# Fitting a nanobody to a helix and a strand

A site that pairs a helix with an exposed strand poses two chemical problems at once. The strand offers backbone hydrogen bonds that demand precise geometry, while the helix mixes greasy side chains with polar and charged ones. Here the site belongs to a bacterial protein annotated as a predicted transcriptional regulator, and the binder is a nanobody. All structures and binding effects below come from computation, not experiment.

Target: MAIKRVVAWQIAQEMKAQHLSKTALAQKMHTSRAALNRLLDETDTSLTLTTLTSAAKALGKNLRIELA

Starting nanobody: EVQLVESGGGLVQAGDSLRLSCTASGRTSSIVAMAWFRQAPGKEREFVSVIQLGDGRTDYADSVRGRFSISADSAKNTVYLQMNSLKPEDTAVYYCAVVTRLTDDPDGTFTFIVHWGQGTQVTVSS

The two are predicted to dock like this:
Amino acid sequence: MAIKRVVAWQIAQEMKAQHLSKTALAQKMHTSRAALNRLLDETDTSLTLTTLTSAAKALGKNLRIELA
Amino acid sequence: EVQLVESGGGLVQAGDSLRLSCTASGRTSSIVAMAWFRQAPGKEREFVSVIQLGDGRTDYADSVRGRFSISADSAKNTVYLQMNSLKPEDTAVYYCAVVTRLTDDPDGTFTFIVHWGQGTQVTVSS
Repeated sequence: MAIKRVVAWQIAQEMKAQHLSKTALAQKMHTSRAALNRLLDETDTSLTLTTLTSAAKALGKNLRIELA
Repeated sequence: EVQLVESGGGLVQAGDSLRLSCTASGRTSSIVAMAWFRQAPGKEREFVSVIQLGDGRTDYADSVRGRFSISADSAKNTVYLQMNSLKPEDTAVYYCAVVTRLTDDPDGTFTFIVHWGQGTQVTVSS
């Protein structure tokens, strides 16, 4: 739960660093802009690792989560 | 490797306040978030609060919102949890957690590693 929110925030920061609009990122993810807005807002209670992985890949990144 | 040390737990009365601290040591340069979880006897560990060190954004579990406050001193690699208006249902072992992101990522991978502390006991009597 908290880890997914941290990852979502990091993805939002990378989107901004690449100067990519929410619409453009949603198109790269093959999803709606509304679904992306929910992912990037802290109010989305249905956040999944699959969605986060898709967002990362659309930004040219791979996602890995490890437990120490 | 990252090591975490929690402190500040104890026995208090309902309505009292406590302040928990957690200090990270070791390879701390890549910490992106710090968090608190808790586990009551016979229950699963649950999220309490998180702070993101990049912009200071915070979040809280609904059960503690308005009573607990998380803050961080990134120069000291320390996170705090101010717990006000404590209730008996807040009784638990409180665990610090930190999330690190790899600082040299030449292949474009978001790698996040979660590190856990050993916990500090908080007991709230009625």

Nanobody numbering is sequential along the chain. At the outset, its CDR3 loop runs along the target's Asn62–Glu66 strand, while CDR1, CDR2 and the framework meet the target's N-terminal helix. Each round makes substitutions in the current lead, initially this starting design.

1. Val99→Pro and Arg101→Glu are evaluated together, and the resulting binder is predicted to be far looser than the current lead. Val99 grazes the target's Ile3 and Val6, and Arg101 hydrogen-bonds to its Gln10. The variant has no reliable pose. Proline may distort the base of CDR3, or the shorter, acidic glutamate may serve Gln10 poorly.

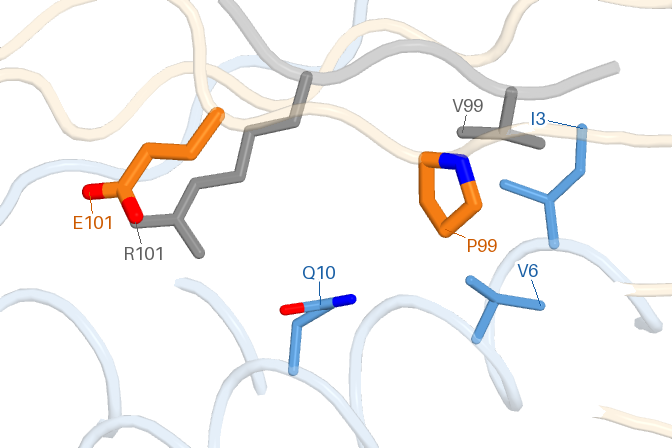
Val99→Pro and Arg101→Glu near Ile3, Val6 and Gln10, with old side chains gray, new ones orange and target residues blue. In every panel, a dashed line is a polar contact in that particular model; the text goes by what most predictions agree on, which may be fewer bonds.

2. Asp55→Glu, Phe112→Trp and Ile113→Val raise a flag for a large predicted affinity loss. In the lead, Asp55 hydrogen-bonds to the target's Trp9, Ile113 touches its Ala68, and Phe112 nestles against its Val7, Gln10 and Leu63. A larger ring could crowd that space, but the variant's placement is too uncertain to tell.

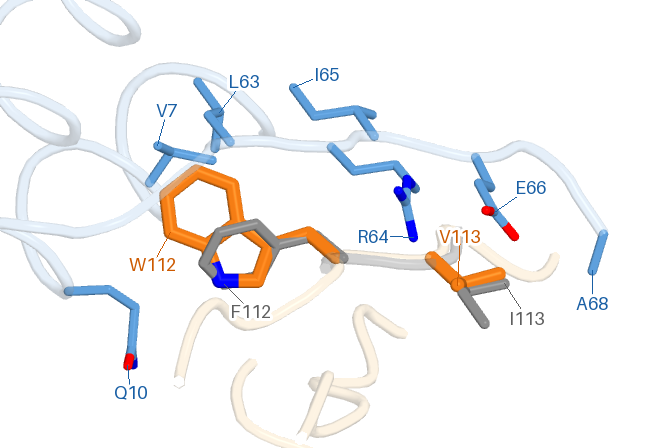
Phe112→Trp and Ile113→Val overlaid on the lead's pose, near target Val7, Leu63 and Ala68.

3. What Thr109→Ser and Val114→Arg do to predicted binding is weaken it. Thr109 rests against the target's Asn62 and Arg64, while Val114 contacts its Ile3 and Leu67 and makes backbone bonds to its Glu66 and Ala68. Both substitutions remove a branched side chain from the strand pairing, and no dependable pose shows which matters.

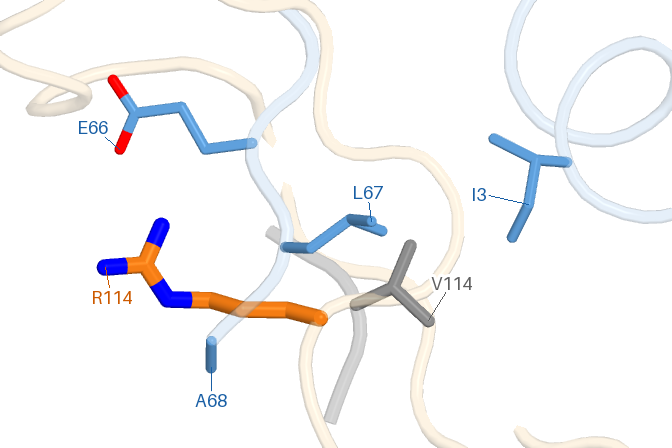
Val114→Arg overlaid on the lead's pose, near target Ile3, Glu66, Leu67 and Ala68.

4. The binder bearing Asp55→Trp and Ile113→Arg is predicted to outperform the current lead, and replaces it. Position 55 leaves the target's Trp9 to lay its new ring against Gln13 and Lys16, while Arg113 trades contact with the target's Ala68 for a salt bridge to Glu66. The binder's Val50 and Asp59 now touch Trp9, and its Gln52 hydrogen-bonds to Gln13. Broader helix coverage and the charge pair apparently outweigh Val114 losing its backbone bonds and its contact with Leu67.

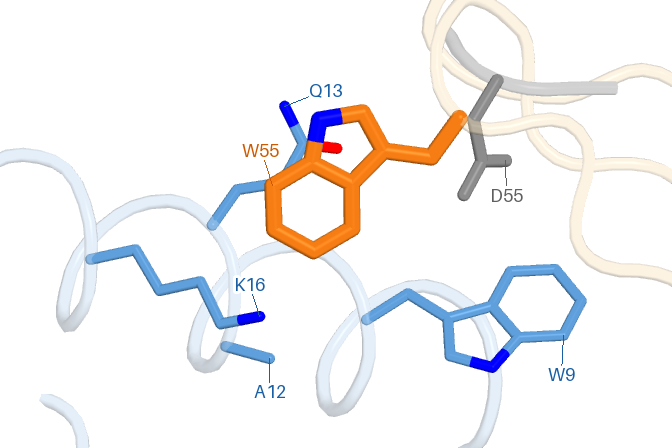
Asp55→Trp beside target Trp9, Ala12, Gln13 and Lys16.

5. With Val32→Leu, Asp105→Tyr and Gly108→Ile, the modelled binder is much looser than the current lead. Val32 sits against the target's Gln10, Asp105 skims its Arg64, and Gly108 pairs backbones with its Asn62. All three substitutions add bulk, which may disturb the fit, though the variant settles into no trustworthy pose.

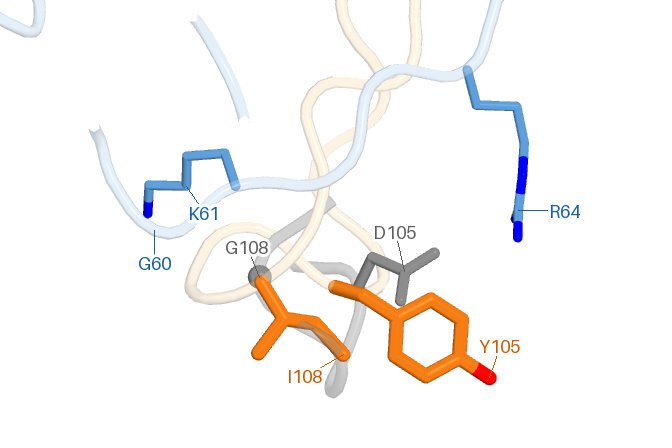
Gly108→Ile and Asp105→Tyr near target Gly60, Lys61 and Arg64.

6. Asp107→Ala, Gly108→Ala and Thr111→Ala bring a predicted drop in affinity. Ala108 keeps the backbone bond to the target's Asn62, and Ala107 gains one to Lys61. However, position 111 no longer reaches the target's Glu66, and the binder's Arg101 gives up its Gln10 hydrogen bond and ends up near the target's Lys61. Thinner packing and adjacent positive charges plausibly explain the decline.

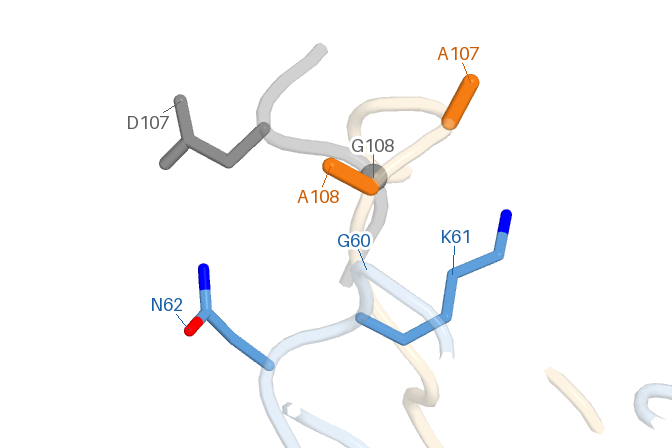
Gly108→Ala and Asp107→Ala beside target Gly60, Lys61 and Asn62.

7. Val32→Gln, Arg57→Trp and Thr109→Leu sharply weaken predicted binding. In the lead, Val32 meets the target's Gln10, Arg57 lies against its Trp9 and Glu42, and Thr109 covers its Asn62 and Arg64. Losing a positive charge beside Glu42 could hurt, but without a credible pose the cause stays open.

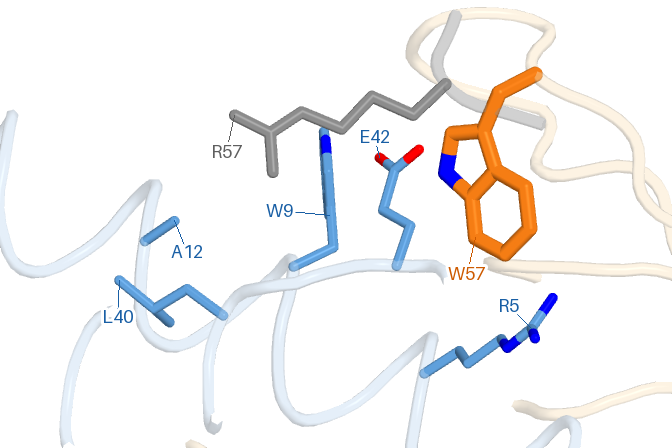
Arg57→Trp near target Arg5, Trp9, Leu40 and Glu42.

8. The variant carrying Gln52→Ile, Trp55→Ser and Phe110→Leu underperforms the current lead in the prediction. Ile52 reaches the target's Val6 but cannot hydrogen-bond to Gln13. Ser55 bonds to the target's Trp9, abandoning Gln13 and Lys16, and Leu110 keeps its backbone bonds but loses the target's Glu14. Together these results suggest that coverage of this end of the helix matters.

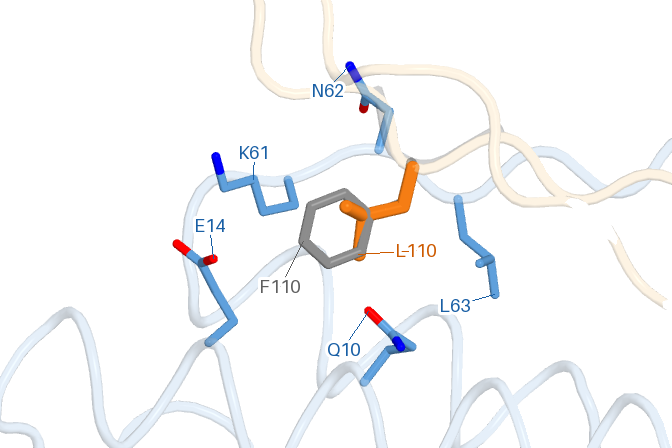
Phe110→Leu among target Gln10, Glu14, Lys61 and Leu63.

9. Gly108→Gln, Thr109→Tyr and Arg113→Lys yield a binder predicted to be far looser than the current lead. Positions 108 and 109 keep their contacts with the target strand. Lys113 still touches the target's Glu66 but forms no salt bridge, and the binder's Gln52 loses its bond to Gln13. Those losses may contribute, though they hardly explain so large a fall.

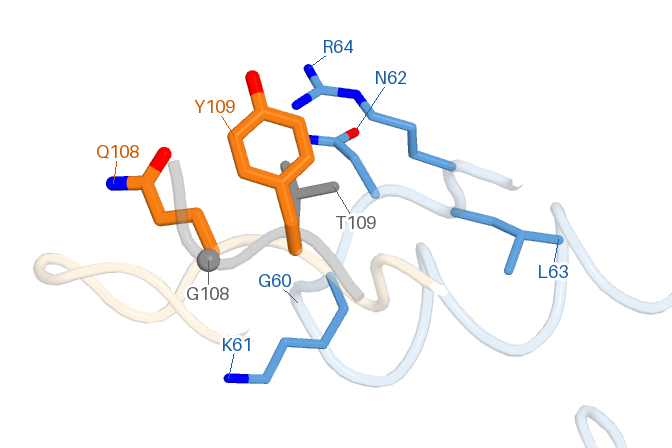
Thr109→Tyr and Gly108→Gln along target Lys61, Asn62 and Arg64.

10. Asp107→Ser, Gly108→His and Val114→Arg signal a predicted affinity gain, and the variant becomes the current lead. Where Asp107 only brushed the target's Asn62, Ser107 makes a backbone hydrogen bond to it, and His108 retains the neighboring one. That may secure the start of the pairing, despite some lost packing at the binder's Thr109 and Phe112. Arg114, part of the unsuccessful third round, now replaces a valine that is already largely disengaged, and makes little contact itself.

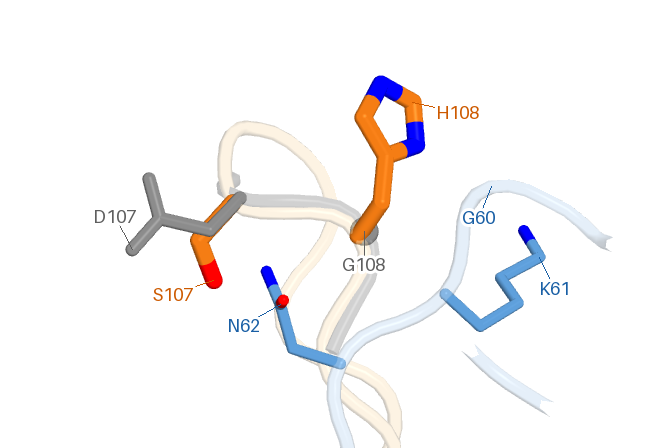
Gly108→His and Asp107→Ser beside target Gly60, Lys61 and Asn62.

11. The computed effect of Arg57→Tyr, Asp59→Thr and Arg101→Lys is weaker binding. Lys101 preserves the hydrogen bond to the target's Gln10, and Thr59 gains one to its Glu42. Tyr57 still contacts the target's Trp9 but drops arginine's bond to the Leu40 backbone, and the binder's Gln52 again loses Gln13. The new polar contact seemingly fails to repay those lost.

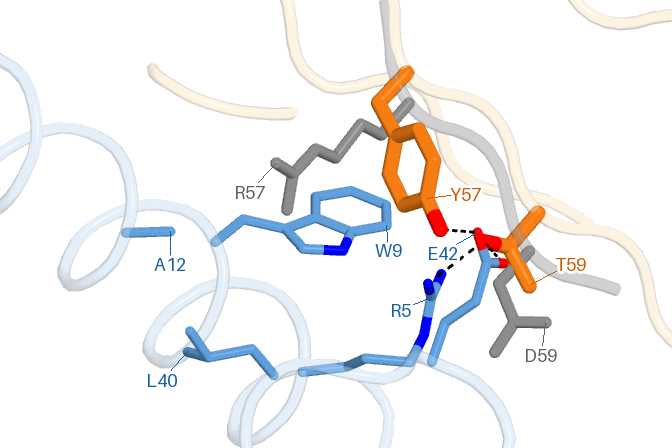
Arg57→Tyr and Asp59→Thr near target Arg5, Trp9, Leu40 and Glu42.

12. The binder with Arg101→Tyr, Phe110→Tyr and Arg113→Leu is predicted to fall far behind the current lead. It gives up the arginines that engage the target's Gln10 and Glu66, and adds a hydroxyl to the ring lying against the target's Glu14, Lys61 and Leu63. Any of these could be costly, and no convincing pose emerges.

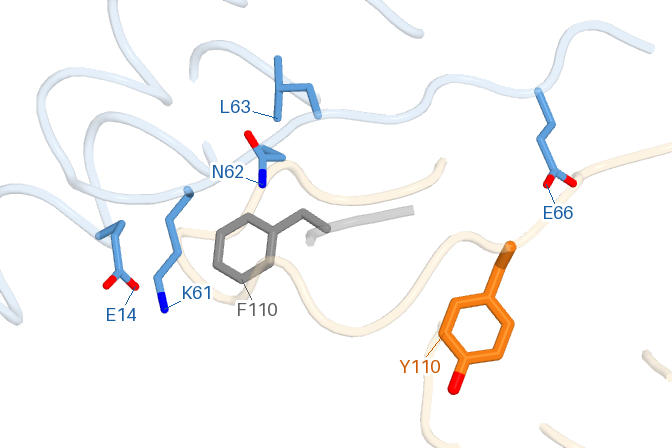
Phe110→Tyr overlaid on the lead's pose, near target Glu14, Lys61 and Leu63.

13. Under Arg57→Pro, Phe112→Tyr and Arg113→Ser, the binder is expected to hold the target much more loosely. Proline cannot reproduce arginine's reach to the target's Trp9 and Leu40, serine cannot form a salt bridge with its Glu66, and tyrosine brings a polar group toward its greasy Val7. These remain suspicions, since the variant's position is unresolved.

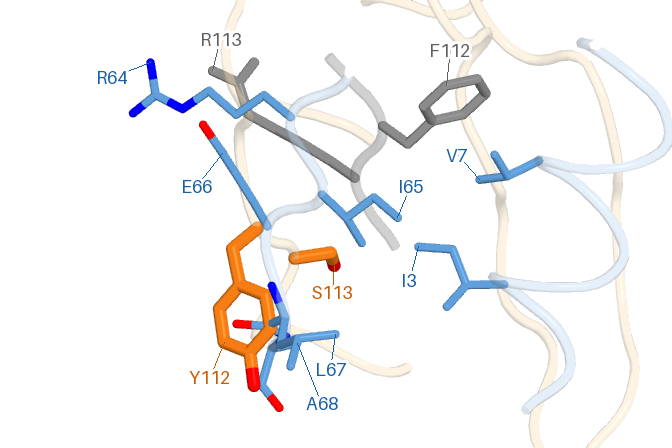
Phe112→Tyr and Arg113→Ser overlaid on the lead's pose, near target Ile3, Val7 and Glu66.

14. Arg101→Tyr, Phe110→Tyr and Arg113→Trp register a steep predicted affinity loss, again with no reliable pose. This differs from round 12 only at position 113, so a large aromatic facing the target's Glu66 does not rescue the combination. The missing salt bridge and the two tyrosines all remain possible causes.

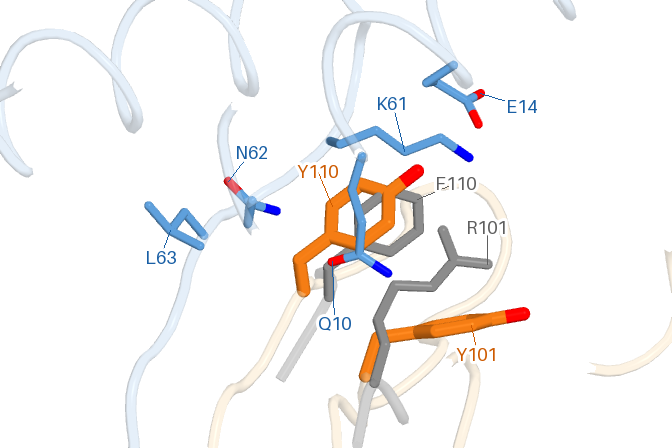
Phe110→Tyr and Arg101→Tyr near target Gln10, Glu14 and Lys61.

15. His108→Pro, Thr111→Ile and Arg113→Lys greatly weaken modelled binding. Pro108 keeps the backbone bond to the target's Asn62, but neighboring Ser107 loses its own, perhaps because proline constrains the loop. Ile111 covers the target's Arg64 and Glu66 as threonine does. As in round 9, Lys113 touches Glu66 without a salt bridge, hinting that positive charge alone is insufficient.

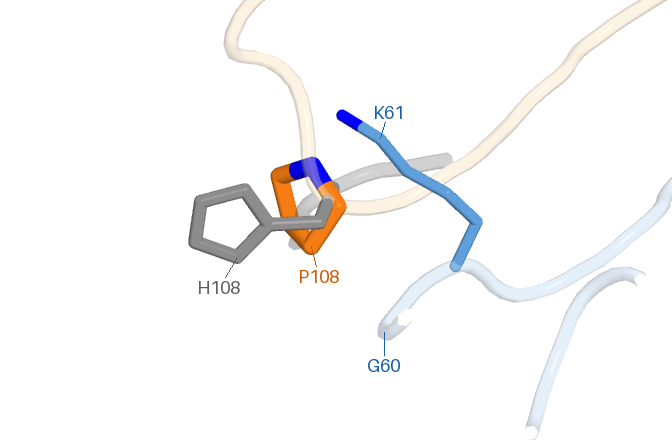
His108→Pro beside target Gly60 and Lys61.

16. The binder bearing Val99→Ile, Thr103→Tyr and Phe110→Trp is predicted to surpass the current lead, and takes its place. Ile99 extends from the target's Val6 to Ile3, and Tyr103 rests on its Lys61, where threonine has no lasting contact. Trp110 keeps its backbone bonds and its hold on the target's Glu14 and Lys61, exchanging Leu63 for Gln10 and Ile11. The binder's Phe112 picks up Ile3 and Leu63. Fuller packing between helix and strand probably helps, though no single substitution can take the credit.

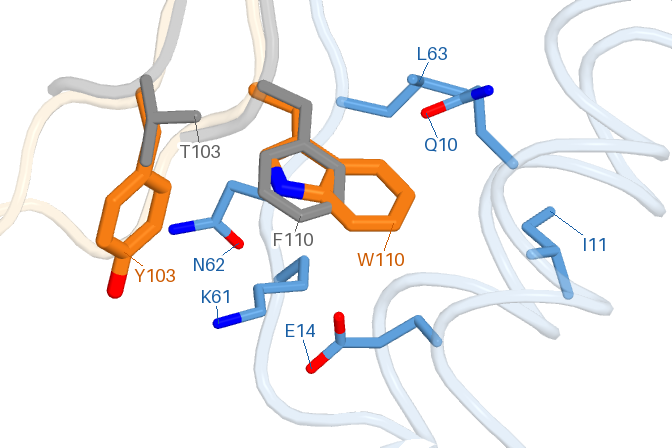
Phe110→Trp and Thr103→Tyr among target Gln10, Ile11, Glu14 and Lys61.

This last variant, combining the substitutions of rounds 4, 10 and 16, is the best design overall. It has a confidently modelled interface and is predicted to bind far better than the starting nanobody.

Final nanobody: EVQLVESGGGLVQAGDSLRLSCTASGRTSSIVAMAWFRQAPGKEREFVSVIQLGWGRTDYADSVRGRFSISADSAKNTVYLQMNSLKPEDTAVYYCAVITRLYDDPSHTWTFRRHWGQGTQVTVSS

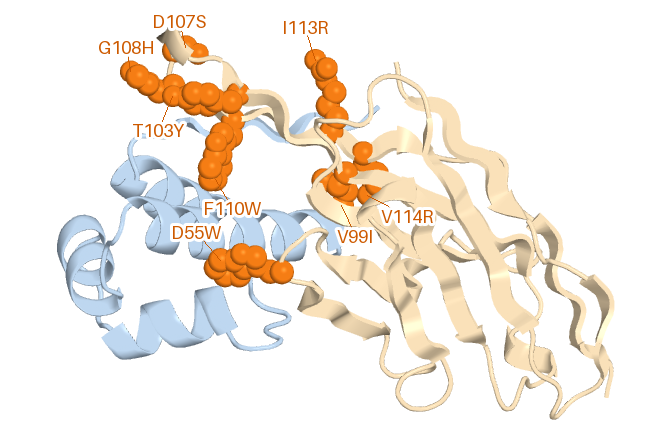
The final complex, with the target pale blue, the binder pale orange and side chains that differ from the start as orange spheres.

What does this target want? The predictions favor a CDR3 whose backbone pairs with the target's Asn62, Arg64 and Glu66, through binder positions 107, 108, 110 and 112. They favor hydrophobic side chains reaching from there to the helix: Trp110 against the target's Ile11 and Glu14, Phe112 against its Ile3, Val7 and Leu63, and Ile99 against its Ile3 and Val6. At the edges, the binder's Trp55 and Tyr103 lay flat rings on the target's Lys16 and Lys61.

The favored polar partners are the binder's Arg113 for Glu66, Arg101 for Gln10, Gln52 for Gln13, Asp59 for Arg5, and Arg57, which in the final model pairs with Asp41. The predictions discourage replacing those arginines, even with lysine, as well as introducing proline into the binding loops, placing tyrosine at 110 or 112, and altering Val32, Thr109 or Thr111. Because every round changes several residues, each preference is an inference from combinations.